The target is Group-specific protein.

Target sequence: MKEVTLVFKSGAKASFTAAQFKTIINGFGSIEKIEWDTKGLSKQLVHLNKHNIDAIFVEDIVEKESKEPDHPIEDVYGCEIKQDDKYFVFGQDIVLKENLTEYLIEQHNVECFKAV

Starting minibinder sequence: SAERFRRMVARRQQGSQEILNLWRRHGVSQADTDALQRGVDFYLRQLNQLLRELEATSDPARAARIEEQLYEVRRQSRRLNRAALEAFHAFKAQ

Computed backbone of the complex, before any changes:
Amino acid sequence: MKEVTLVFKSGAKASFTAAQFKTIINGFGSIEKIEWDTKGLSKQLVHLNKHNIDAIFVEDIVEKESKEPDHPIEDVYGCEIKQDDKYFVFGQDIVLKENLTEYLIEQHNVECFKAV
Amino acid sequence: SAERFRRMVARRQQGSQEILNLWRRHGVSQADTDALQRGVDFYLRQLNQLLRELEATSDPARAARIEEQLYEVRRQSRRLNRAALEAFHAFKAQ
């Protein structure tokens, strides 16, 4: 994945993510052709007038964690963990607080009683 | 790589099966359990189809698009699983 920034002659900037972005430069240093692939991504580049571009910056994106939360994304049941959710850790198992009782009963044979 | 996504799909299948097993053991109606089974099957079919497409392509751009789709279906399946456990907790509270 690549992060592409275009600087236009107007001074405007546009940034987008692309799976591929390639420029072909002629023998005079001018952009002859631009090829890109943004299909299926959150922002698609549909049209580009190469004659209006002053500068192109391309950066390889480190593909992990920058878009993932710092907390676990799911518990042992595959349930989504959202920001501010409370969860427990049992070795390799992550357990949402709301699912803890079922986890203890089903996986650890803990008995649940009602005080009468 | 495709191997990491194969493990991801297997883990999703396992987690969803645990919820279905929980519903069956605790006597959730057959109609409701069958509806959950259909929902689980729906997104597992999507994940398996995307995985097959990922394994078949050598084009890095197409691979990246398929991977993003796999992550999106995974997010949807996580929401289904959470809703299923919430429904189960409501069932037990009655």

All structures and binding outcomes here are computed predictions, with none measured by experiment.

## Round 1

Does the binder with p.Glu18Met and p.Ala61Gly outperform the starting design, the first reference?

Result: Yes, it is predicted to bind better and becomes the reference. Binder Met18, in helix 1, keeps glutamate's contact with target Tyr77 and adds Gln107. Position 61, in helix 3, only grazes the target either way. An uncharged side chain may suit the tyrosine ring better, but neither substitution is tested alone.

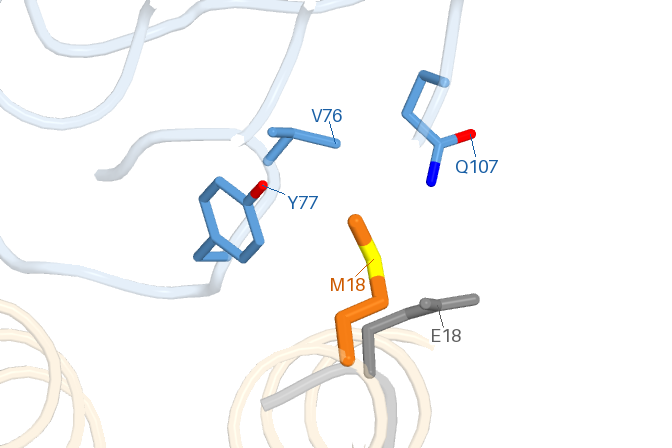
The p.Glu18Met site, with the old side chain gray, the new one orange, and target Val76, Tyr77 and Gln107 blue. The close-ups each come from a single predicted structure, whose polar contacts are dashed; the text counts only contacts that most of the models share.

## Round 2

How is binding affected by p.Arg78Tyr and p.Leu85Thr?

Result: Negatively, in the prediction. In helix 3, binder Tyr78 still rests against target Ile73, Glu74 and Glu80 but loses the backbone-to-backbone hydrogen bond with Glu80. The smaller, more polar Thr85 gives up leucine's contact with target Tyr77. Either substitution could be responsible.

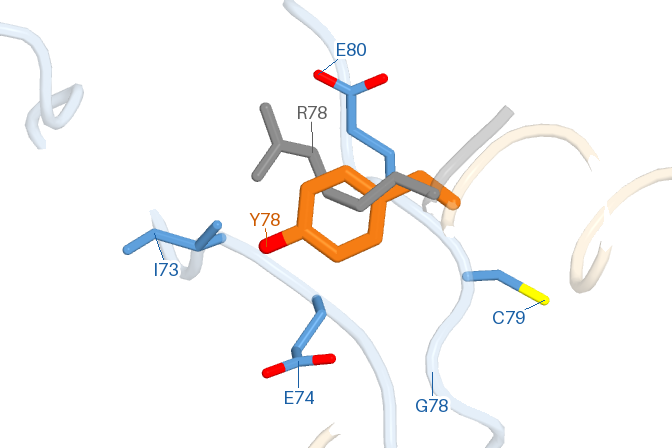
The p.Arg78Tyr site beside target Ile73, Glu74 and Glu80.

## Round 3

Does p.Phe88Leu make the binder–target association less stable?

Result: Yes, the modelled association is far less stable. Binder Phe88, in helix 3, lies against Glu102 on a target helix, whereas leucine finds no lasting contact. Binder Arg82 also loses its salt bridge to target Glu98. The broad aromatic ring probably covers a surface that leucine cannot.

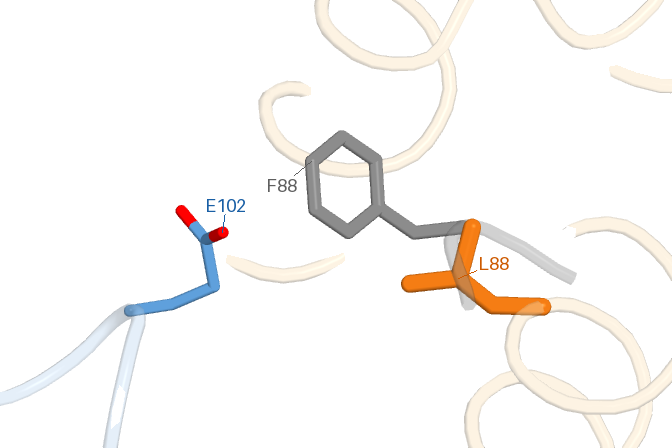
The p.Phe88Leu site with target Glu102.

## Round 4

Is the p.Arg74Asp version a better binder than the reference?

Result: No, it is predicted to be poorer. Binder Arg74, in helix 3, forms a salt bridge with target Glu65, while aspartate has no consistent partner. A short, negative side chain cannot pair with that glutamate, which likely explains the decline.

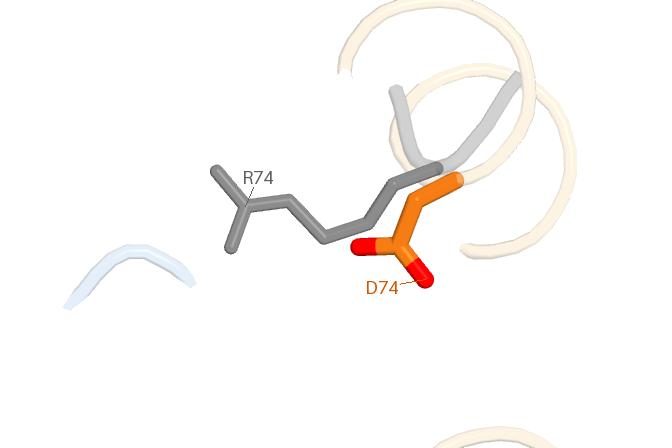
The p.Arg74Asp site, with the old binder overlaid on the new pose and no target residue near enough to draw.

## Round 5

What do p.Asn81Glu and p.Arg82Tyr do to binding?

Result: Predicted binding suffers greatly. In the reference, binder Asn81 and Arg82 hydrogen-bond from helix 3 to a target loop's backbone, at Tyr77 and Glu80 respectively. Arg82 also forms salt bridges with target Asp85 and Glu98. The variant cannot be placed reliably, so its contacts are unknown. Adding negative charge and removing positive charge plausibly suits this acidic surface poorly.

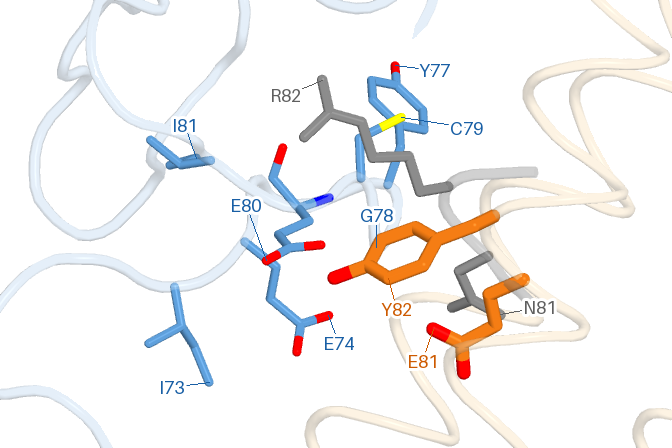
The p.Asn81Glu and p.Arg82Tyr sites near target Tyr77, Gly78, Cys79 and Glu80.

## Round 6

Do p.Pro60Leu and p.Phe88Lys destabilize the complex?

Result: Yes, its computed stability falls sharply. Binder Pro60 only brushes target Ala19 and Gln20, and leucine there makes no regular contact. Binder Lys88 merely skims target Glu102 despite their opposite charges. Losing the ring is the likelier cause, given round 3, though the substitutions are not separated here.

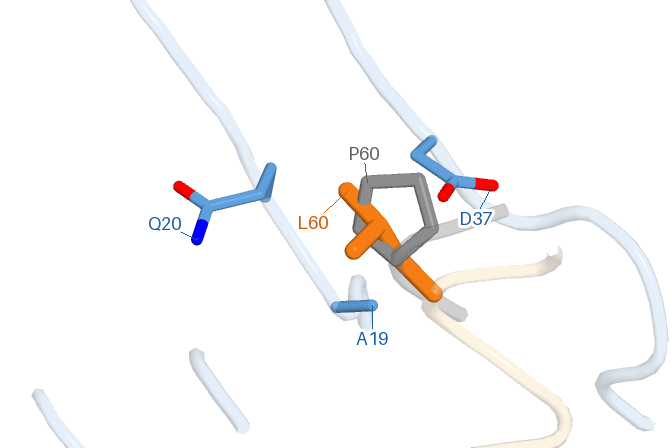
The p.Pro60Leu site with target Ala19, Gln20 and Asp37.

## Round 7

Does p.Lys92Asn give a better binder than the reference?

Result: No, it is expected to bind less well. Binder Lys92, near the end of helix 3, forms a salt bridge with target Glu102. The shorter, neutral asparagine hardly reaches that residue, so the lost charge pairing is the probable cost.

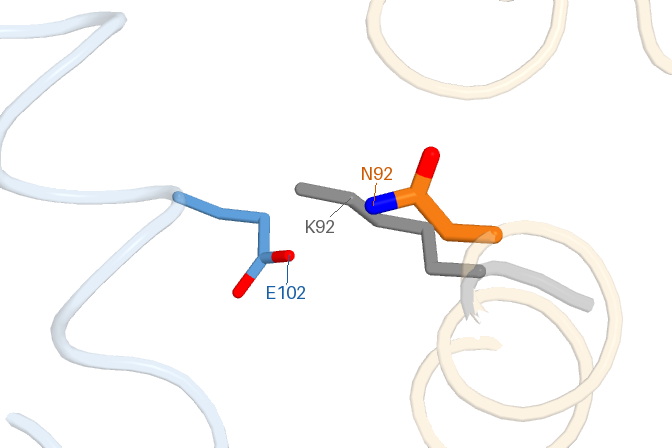
The p.Lys92Asn site with target Glu102.

## Round 8

How does binding respond to p.His89Ala?

Result: It is predicted to become much weaker. Binder His89, in helix 3, hydrogen-bonds to target Asn99 and the backbone of Glu98, while alanine only grazes target Glu102. Binder Arg78 also loses its backbone hydrogen bond with target Glu80. So small a side chain may leave this end of the helix unsupported, disturbing the fit farther along.

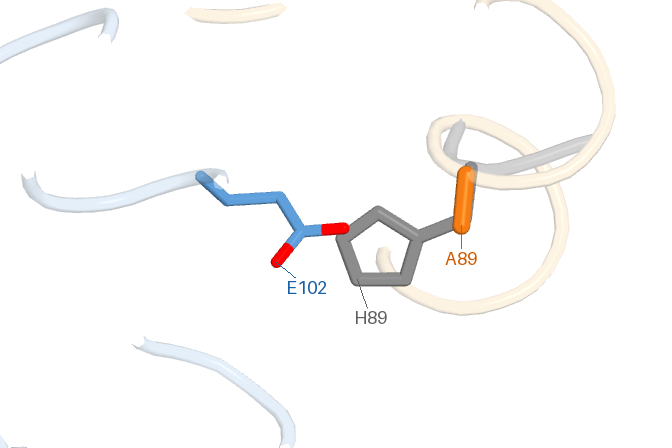
The p.His89Ala site near target Glu102, with the old binder overlaid on the new pose.

## Round 9

Is the association less stable with p.Gly61Arg and p.Leu85Met?

Result: No, it is modelled as more stable, and this variant becomes the reference. Binder Arg61 has no persistent contact, where glycine brushes target Ala19 and Asp37. Binder Met85 keeps leucine's packing against target Cys79 and Asn99, though here it misses Tyr77. Flexible methionine may fit more comfortably, but the contacts do not explain the gain or show which substitution supplies it.

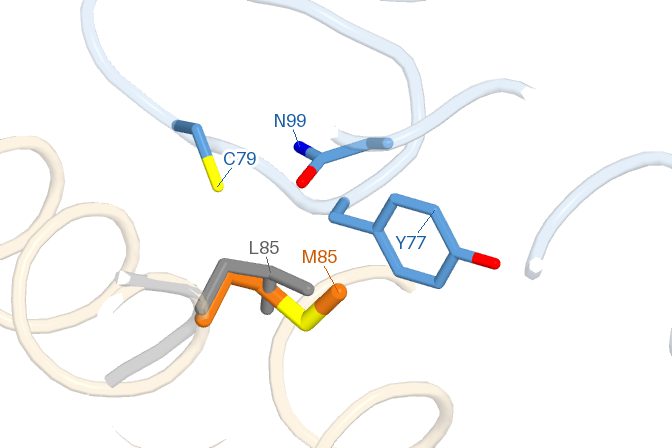
The p.Leu85Met site with target Tyr77, Cys79 and Asn99.

## Round 10

Is the binder carrying p.Arg25Pro and p.Phe88Ile better than the reference?

Result: No, its predicted binding is poorer. Binder Pro25 loses arginine's salt bridge to target Glu106, and Ile88 loses the ring's contact with target Glu102, which binder Met85 and His89 now touch. Proline may also strain helix 1, since it lacks a backbone amide hydrogen. Both substitutions could contribute.

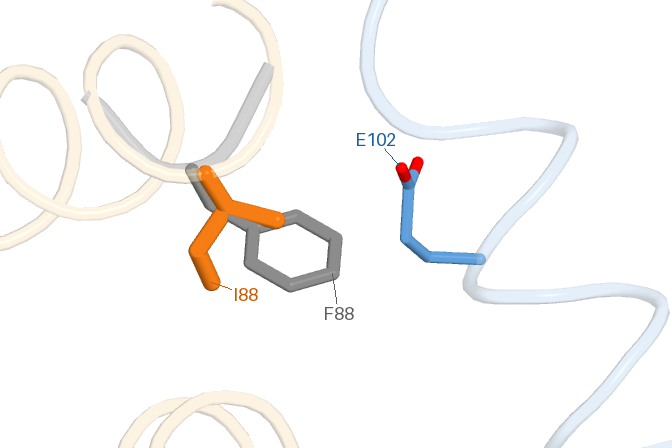
The p.Phe88Ile site near target Glu102, with the old binder overlaid on the new pose.

## Round 11

How is binding affected by p.Arg78Met?

Result: Positively, in the prediction, and the variant becomes the reference. Like arginine, binder Met78 lies against target Ile73, Glu74 and Glu80 and keeps the backbone hydrogen bond with Glu80. Its unchanged contacts leave the gain unexplained, though they suggest that this site needs a flexible chain for packing more than it needs a charge.

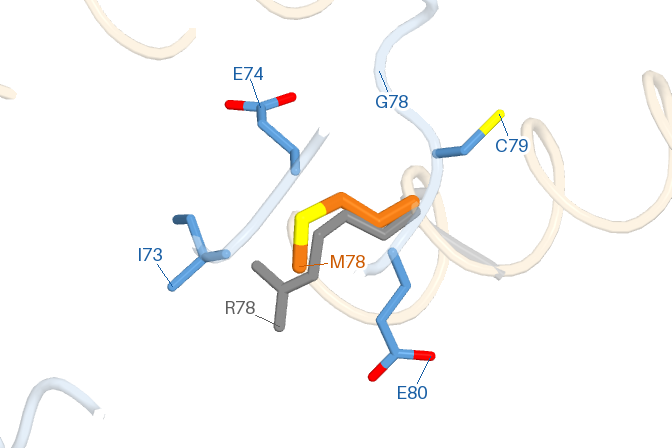
The p.Arg78Met site beside target Ile73, Glu74 and Glu80, with the old binder overlaid on the new pose.

## Round 12

Do p.Gly15Ala and p.His89Gln loosen the association?

Result: No, computed stability is about the same, and the reference stays. Binder position 15, in helix 1, lightly touches target Val76, Tyr77 and Gly78 either way. Binder Gln89 loses histidine's hydrogen bonds and only skims target Glu98 and Glu102. New packing may compensate, as binder Arg82 meets target Leu96, and binder Met85 and Lys92 settle against target Glu102.

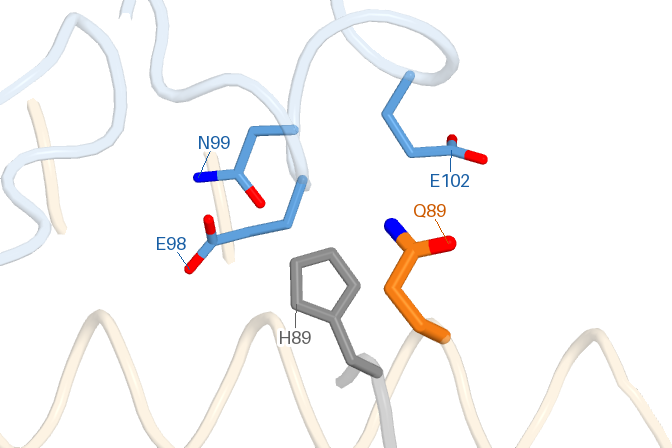
The p.His89Gln site with target Glu98, Asn99 and Glu102.

## Round 13

Do p.Arg82Ile and p.His89Asn make a better binder than the reference?

Result: No, it is predicted to be far poorer. With no dependable pose, its contacts cannot be read. In the reference, binder Arg82 pairs with target Asp85 and Glu98, and binder His89 hydrogen-bonds to target Glu98 and Asn99. Isoleucine cannot form salt bridges, a plausible cause, although the accompanying asparagine may also matter.

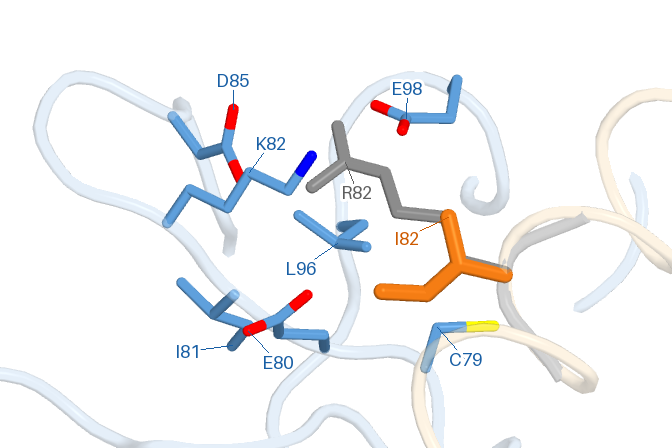
The p.Arg82Ile site near target Glu80, Asp85 and Glu98, with the variant overlaid on the earlier design's pose.

## Round 14

What effect do p.Arg61Ala and p.His89Arg have on binding?

Result: Hardly any is predicted, so neither is kept. Binder position 61 stays clear of lasting contact. Binder Arg89 preserves histidine's hydrogen bonds and adds a salt bridge to target Glu98, but binder Lys92 loses its own with target Glu102. These changes may cancel out.

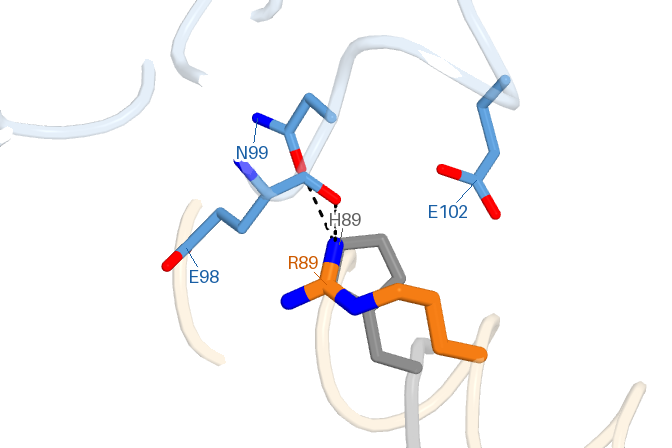
The p.His89Arg site with target Glu98, Asn99 and Glu102.

## Round 15

Does p.Glu68Asp make the complex less stable?

Result: No, modelled stability is much the same, and the reference stands. Neither side chain at binder position 68, in helix 3, consistently meets the target, so shortening it while keeping its charge probably matters little.

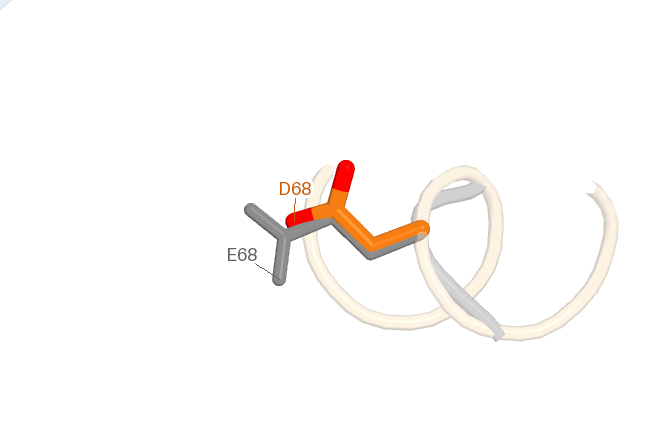
The p.Glu68Asp site, with the old binder overlaid on the new pose and no target residue near enough to draw.

## Round 16

Is the version with p.Arg25Lys and p.Arg75Trp a better binder than the reference?

Result: No, they are predicted to be on par, and neither substitution is kept. Binder Lys25 retains the positive charge and the salt bridge to target Glu106. In helix 3, binder Trp75 rests against target Ile73 and Glu80 and hydrogen-bonds to the latter, which arginine only brushes. The added contacts bring no evident net benefit.

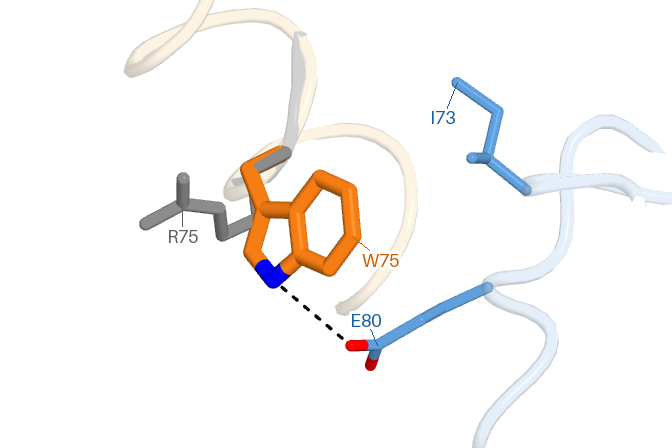
The p.Arg75Trp site beside target Ile73 and Glu80, with the old binder overlaid on the new pose.

## Which design ranks highest?

The round 11 variant does, with a confidently modelled interface and far better predicted binding than the starting design. Relative to that design, it carries p.Glu18Met, p.Ala61Arg, p.Arg78Met and p.Leu85Met.

Final sequence: SAERFRRMVARRQQGSQMILNLWRRHGVSQADTDALQRGVDFYLRQLNQLLRELEATSDPRRAARIEEQLYEVRRQSMRLNRAAMEAFHAFKAQ

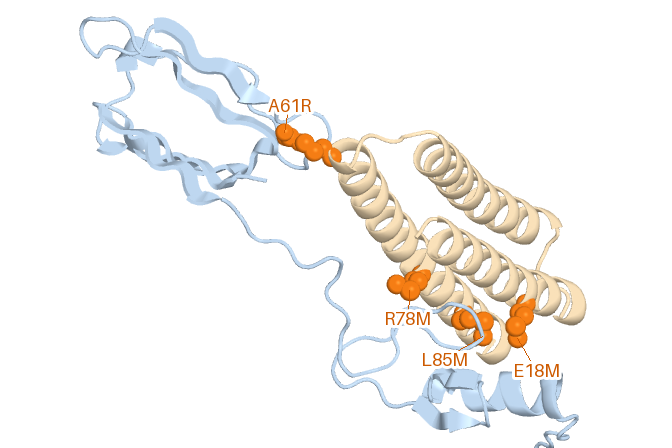
The whole final complex, with the target pale blue, the binder pale orange and the side chains that differ from the start as orange spheres.

## What does this target want from a binder?

The predictions favor flexible, nonpolar side chains against the target loop from Ile73 to Glu80. Binder Met78 shows a benefit alone, while Met18 and Met85 each belong to a favorable pair of substitutions. In the final complex, those two join binder Ile19 against target Tyr77, and binder Asn81, Arg82 and the backbone of Met78 hydrogen-bond to the loop's backbone.

Around this patch, the predictions favor positive charges facing the target's acidic residues: binder Arg12 with target Glu74, Arg79 with Glu80, Arg82 with Asp85 and Glu98, Lys92 with Glu102, and arginine or lysine at 25 with Glu106. They also favor phenylalanine at binder position 88 and a sizeable polar residue at 89, where glutamine and arginine appear able to stand in for histidine, each in a paired substitution.

In the binder, the predictions argue against Asp74, Leu88, Ala89 and Asn92 individually. They also disfavor Tyr78 with Thr85, Leu60 with Lys88, Pro25 with Ile88, and both tested pairs that remove Arg82.